# A nanobody against an Hpt domain-containing protein

The target is an Hpt domain-containing protein from Gammaproteobacteria, possibly just one domain of it.

Target sequence: MATDNENRIDVVDPLARKLVGKYLDNRRDDVGKLTQAVTEADFETIRVTGHNLYGSGAAYGFEEISGIGAGIERAAESRDVPAIQQLIADLRGLLTRLGVG

Starting nanobody: QVQLQESGGGLEQPGGSLRLSCATSGVTGRIAIMGWYRQAPGKQRELVATFPAGEPPDYADFVEGRFTISRDNAKNTVYLQMNGLRPEDTAVYYCHALIWHPRYRSFDEYWGQGTQVTVSS

Predicted starting complex, target first:
């Protein structure tokens, strides 16, 4: 039965499901932290947050989170505010899609 | 194939210290969670500490600040520093890993063979 081909993370273990959910909830807090850091021109916080997203996303099966994290880190190093803002929006949209599941 | 190998167990006196190590090998995915469990004779296996990727470590209440889990990602190794040992800490300690496998899009659990910790009464 092929009624749904959406690209969702399959989590078969109840403990893993709980931990993945907690991971994603904490990433929603990161969106707020990044938004605040942009208003304060706190590029070090932006860089470190991006680095941590990069380092953790793939471990939970979220390669796109890791990709966004790497982008944020690079954009922070060059102080590219428009790029940072676009990547924050991308992260917010991704987390909304994942949270609906 | 993923293998977890514990070391560092042994016999200690109350108040003493031990440092457990768990080396991983054969990992082709990313390690989401590493941790330590223990099992005393006649009891069920229980969580001691976990260290999830991207999150602070978490500890069972009975640890009461006496144990510290840490990871050395360069060596794919997790440690449990155990201080203030008590006779009730006597158990086999098992290393645990939850690993994401991108090819199969799934998590698998892995366990070591265990290392005995004995604290004299």
């Amino acid at each position: 039965m092929a009624t749904d081909n959406e690209n969702r993370i399959d989590v078969v273990d109840p403990l893993a499901r709980k931990l993945v959910g907690k991971y994603l909830d904490n990433r929603r807090d990161d969106v707020g932290k990044l938004t605040q850091a942009v208003t304060e021109a706190d590029f070090e916080t932006i860089r470190v947050t991006g680095h941590n997203l990069y380092g953790s996303g793939a471990a939970y099966g979220f390669e796109e989170i890791s990709g966004i994290g790497a982008g944020i880190e690079r954009a922070a190093e060059s102080r590219d505010v428009p790029a940072i803002q676009q990547l924050i929006a991308d992260l917010r949209g991704l987390l909304t899609r994942l949270g609906v599941g | 194939q993923v293998q977890l190998q514990e070391s560092g167990g042994g016999l200690e006196q109350p108040g003493g210290s031990l440092r457990l190590s768990c080396a991983t090998s054969g990992v082709t995915g990313r390690i989401a969670i590493m941790g330590w469990y223990r099992q005393a004779p006649g009891k069920q296996r229980e969580l001691v500490a976990t260290f999830p990727a991207g999150e602070p470590p978490d500890y069972a209440d009975f640890v009461e600040g006496r144990f510290t889990i840490s990871r050395d990602n360069a060596k794919n190794t997790v440690y449990l520093q155990m201080n203030g040992l008590r006779p009730e800490d006597t158990a086999v300690y098992y290393c645990h890993a939850l690993i994401w496998h991108p090819r199969y899009r799934s998590f698998d659990e892995y366990w070591g063979q265990g290392t005995q910790v004995t604290v004299s009464s």

All structures are computed, and each change's effect is inferred from them rather than measured. Numbering runs sequentially along each chain, not by an antibody scheme.

The nanobody starts against a mostly helical surface. Its CDR1 lies on target L19, A58, A59 and Y60, its CDR2 reaches N26 and R27, and its CDR3 covers a patch including V11, A16, V20 and Y60. Each design changes one nanobody residue in the baseline, the best design so far.

## A32H

A32 in CDR1 rests on target A59 and Y60. Is histidine likely to make the nanobody stickier?

Prediction: No, likely far less sticky. No reliable pose emerges, perhaps because the ring cannot fit where a methyl group sits.

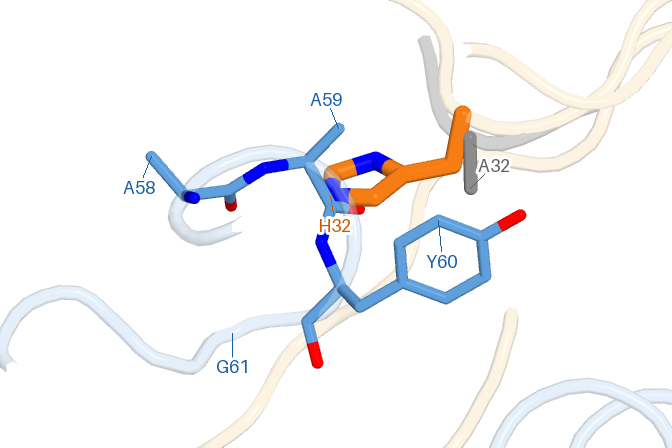
A32H overlaid on the earlier pose, with the old side chain gray, the new orange, and target A58, A59, Y60 and G61 blue. These views use one predicted model apiece and draw its polar contacts as dashes; some don't hold up in repeat predictions, and the text doesn't count them.

## R30H

R30 in CDR1 lies against target A58 and A59. Does histidine give the target a stronger partner?

Prediction: No, an equivalent one. Histidine keeps that packing and hydrogen-bonds to A58's backbone, apparently an adequate substitute.

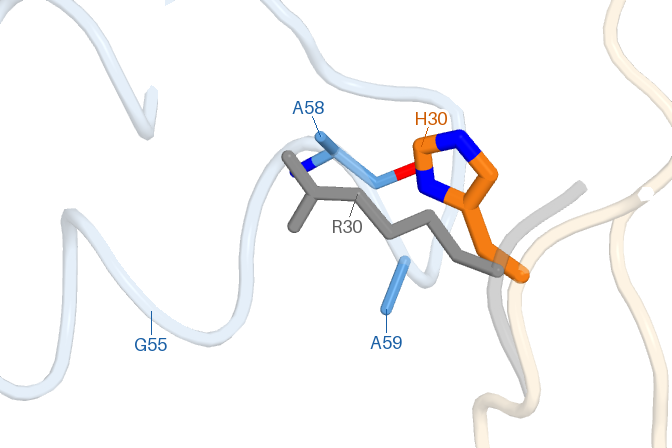
R30H beside target G55, A58 and A59.

## L98P

L98 in CDR3 touches target A16. Is the proline variant a stronger binder than the baseline, or a weaker one?

Prediction: A much weaker one. Its placement is uncertain. Proline may distort the backbone at the base of CDR3.

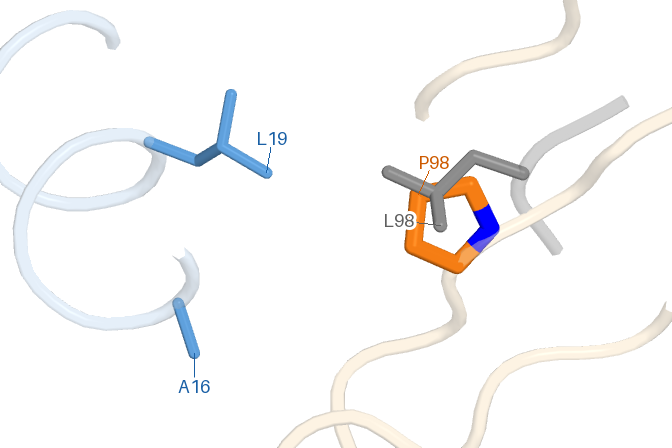
L98P with target A16 and L19.

## R105Q

R105 in CDR3 only grazes target I9. Would glutamine be worth keeping?

Prediction: Not especially; binding barely changes. Glutamine finds no lasting contact, and arginine probably contributes little.

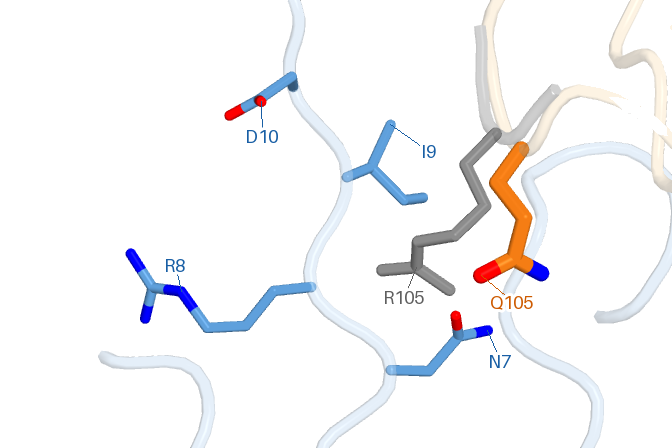
R105Q near target N7, R8, I9 and D10.

## G54R

G54 in CDR2 brushes target S56. Does arginine help or harm binding?

Prediction: Neither, really. Arginine hydrogen-bonds to target H51 and meets N52, G55 and S56. The contacts do not explain why nothing is gained.

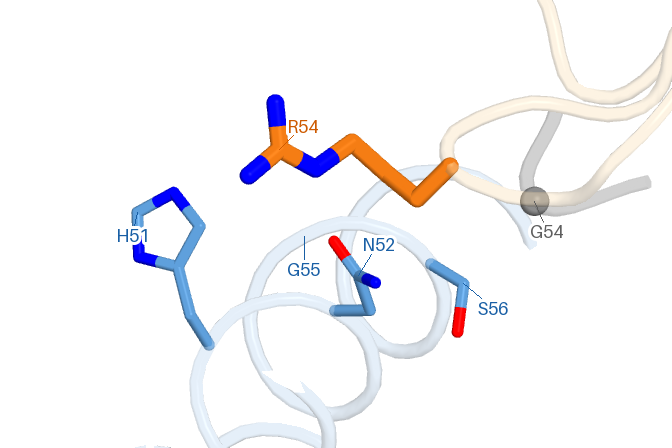
G54R with target H51, N52, G55 and S56.

## W100I

W100 in CDR3 spans target I9, A59, Y60 and G61. Is isoleucine likely to make the nanobody stickier?

Prediction: No, likely less sticky. No dependable pose results. Isoleucine probably cannot cover the surface that tryptophan's broad ring does.

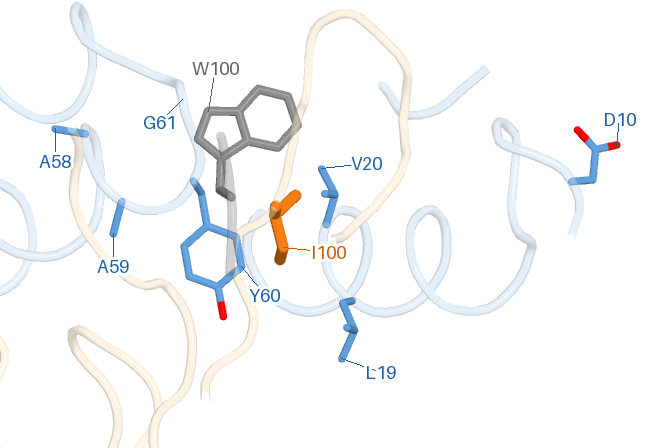
W100I with target L19, V20, A59, Y60 and G61.

## I33V

I33 in CDR1 sits against target L19. Does valine give the target a stronger partner?

Prediction: Yes, a stronger partner. Valine meets target Y60, while nanobody H96 and L98 gain contact with target L15 and L19, respectively. The smaller side chain may let the surfaces settle together. I33V joins the baseline.

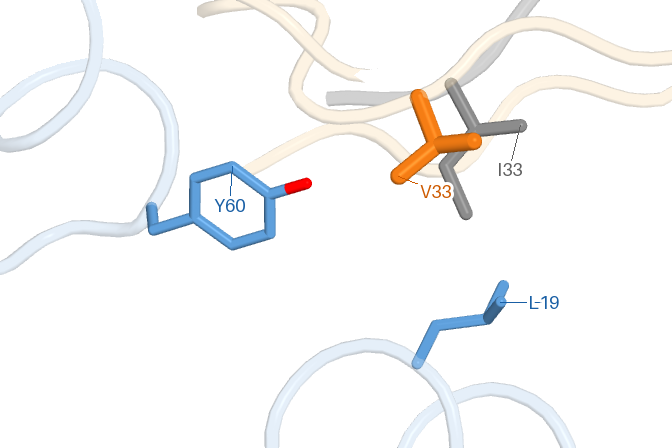
I33V beside target L19 and Y60.

## I31K

I31 in CDR1 makes only glancing contact with target A59. Is the lysine variant a stronger binder or a weaker one?

Prediction: A weaker one. Lysine also just skims A59, but neighboring R30 and A32 lose packing on the target, suggesting that isoleucine helps shape the loop.

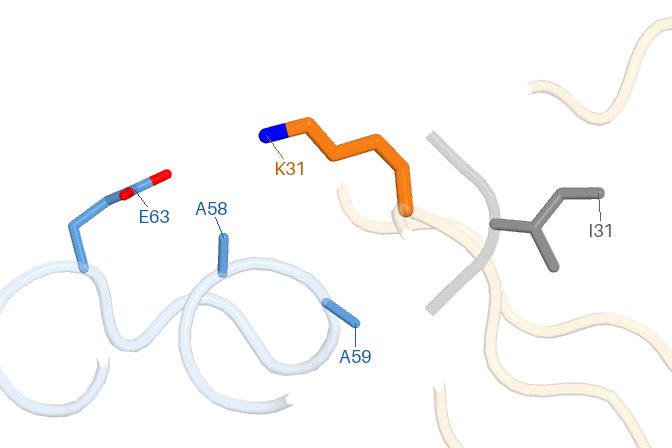
I31K near target A58, A59 and E63, with the old binder overlaid on the new pose.

## E109T

E109 in CDR3 touches target D13, L15 and A16 and hydrogen-bonds to A16's backbone, its negative charge close to D13's. Would threonine be worth keeping?

Prediction: Yes, binding improves. Threonine hydrogen-bonds to D13, probably replacing repulsion with a favorable pairing. E109T is carried forward.

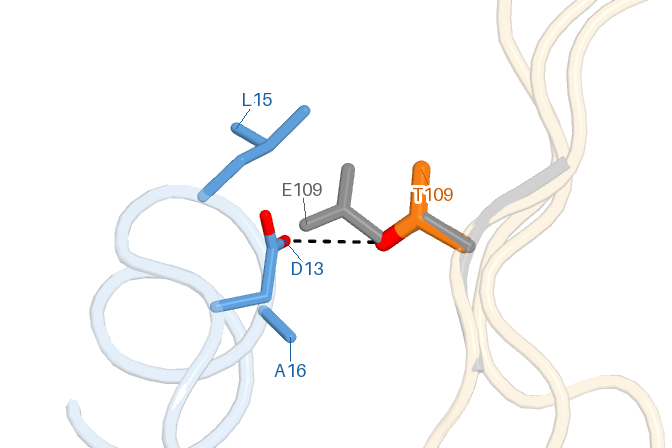
E109T with target D13, L15 and A16.

## D108T

D108 in CDR3 has no consistent contact with the target. Does threonine help or harm binding?

Prediction: Neither, really. Threonine makes none either, so this position seems to lie outside the interface.

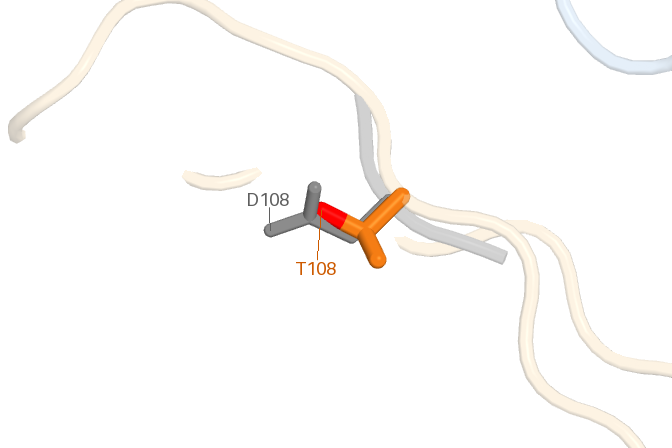
D108T, with no target residue close enough to draw.

## E55V

E55 in CDR2 hydrogen-bonds to target N26 and forms a salt bridge with R27. Is valine likely to make the nanobody stickier?

Prediction: No, likely less sticky. Valine scarcely reaches R27, and the loss of both polar interactions is the probable cause.

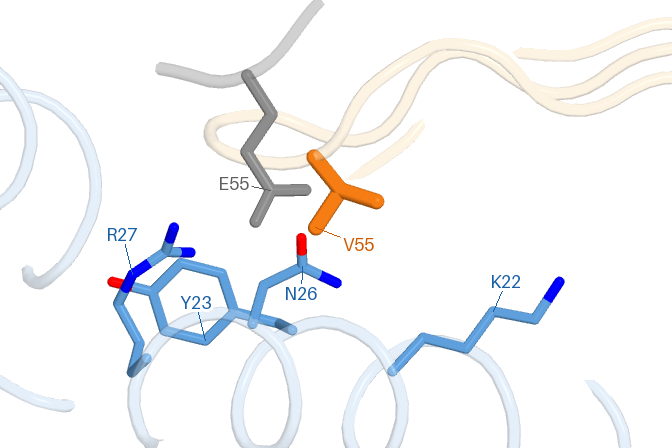
E55V with target K22, Y23, N26 and R27.

## R30P

In the current baseline, R30 touches target A59, hydrogen-bonds to A58's backbone and pairs with E63. Does proline give the target a stronger partner?

Prediction: No, an equivalent one. Proline retains only the A59 contact, so arginine's polar interactions appear dispensable.

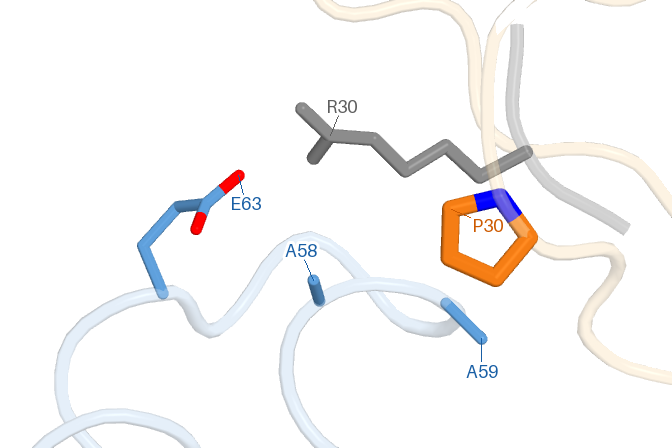
R30P near target A58, A59 and E63.

## E55D

E55 still engages target N26 and R27. Is the aspartate variant a stronger binder or a weaker one?

Prediction: A much stronger one. Aspartate keeps the hydrogen bond and salt bridge and also packs against N26, while nanobody A53 reaches target S56. The shorter acid may draw CDR2 closer and lose less flexibility on binding. E55D enters the baseline.

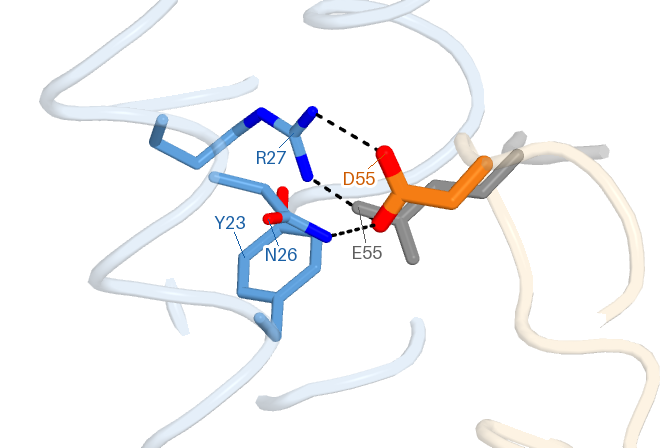
E55D with target Y23, N26 and R27.

## R30I

R30 now rests on target A58 and A59 and forms a salt bridge with E63. Would isoleucine be worth keeping?

Prediction: Not especially; binding barely changes. Isoleucine touches just A59, again suggesting that the charge matters little.

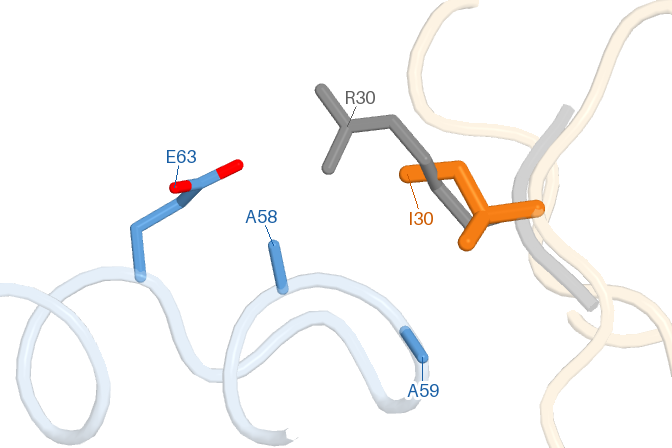
R30I beside target A58, A59 and E63.

## D55L

D55 packs and hydrogen-bonds with target N26 and pairs with R27. Does leucine help or harm binding?

Prediction: It harms binding. Leucine lies against target K22, Y23 and N26, but nanobody A32 and V33 lose interactions with target Y60. As with valine, a hydrophobic side chain seems a poor replacement for the acid.

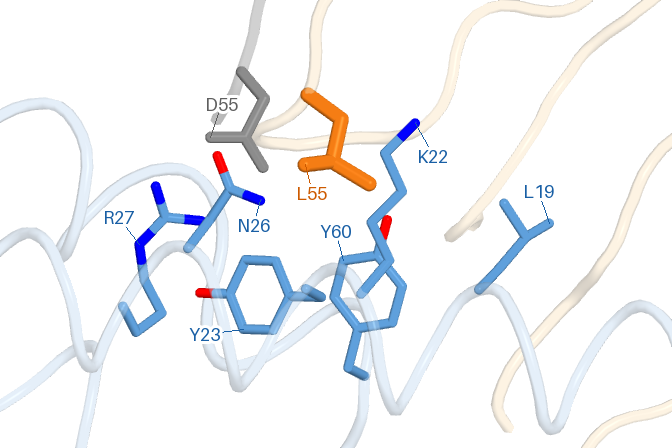
D55L with target K22, Y23, N26, R27 and Y60.

## L98Y

L98 now touches target A16 and L19. Is tyrosine likely to make the nanobody stickier?

Prediction: No, likely less sticky. Tyrosine adds target L15, but nanobody V33 loses target L19 and Y60, and framework Y37 loses L15. The ring may crowd its neighbors off the surface.

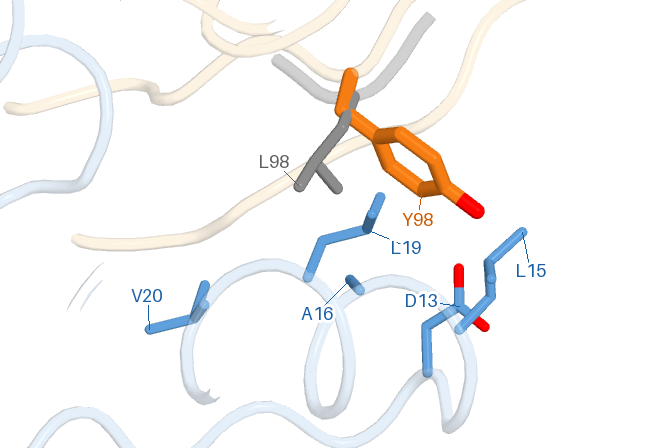
L98Y with target D13, L15, A16, L19 and V20.

## The resulting design

The best design carries I33V + E109T + E55D. It has a confidently modelled interface and is predicted to bind far better than the start.

Final nanobody: QVQLQESGGGLEQPGGSLRLSCATSGVTGRIAVMGWYRQAPGKQRELVATFPAGDPPDYADFVEGRFTISRDNAKNTVYLQMNGLRPEDTAVYYCHALIWHPRYRSFDTYWGQGTQVTVSS

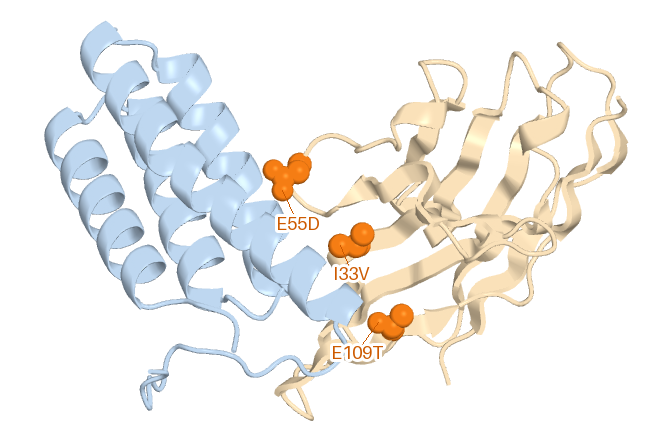
The final complex, with the target pale blue, the nanobody pale orange, and side chains that differ from the start as orange spheres.

## What this target wants

The predictions favor a closely fitted hydrophobic center. Around target Y60, that means small A32, compact V33 and aromatic W100 on the nanobody, alongside F107, which is never varied. L98 suits target A16 and L19, and I31 seems to support CDR1. Nanobody Y37, H96 and W111, also untested, cover target L15.

At the edges, the predictions favor short polar side chains: aspartate at nanobody position 55 for target N26 and R27, and neutral threonine at 109 for target D13. Positions 30, 54, 105 and 108 tolerate the changes tried without predicted gain.

They disfavor bulk at nanobody position 32, lysine at 31, proline or tyrosine at 98, a smaller aliphatic residue at 100, hydrophobic residues at 55, and an acid at 109 facing target D13.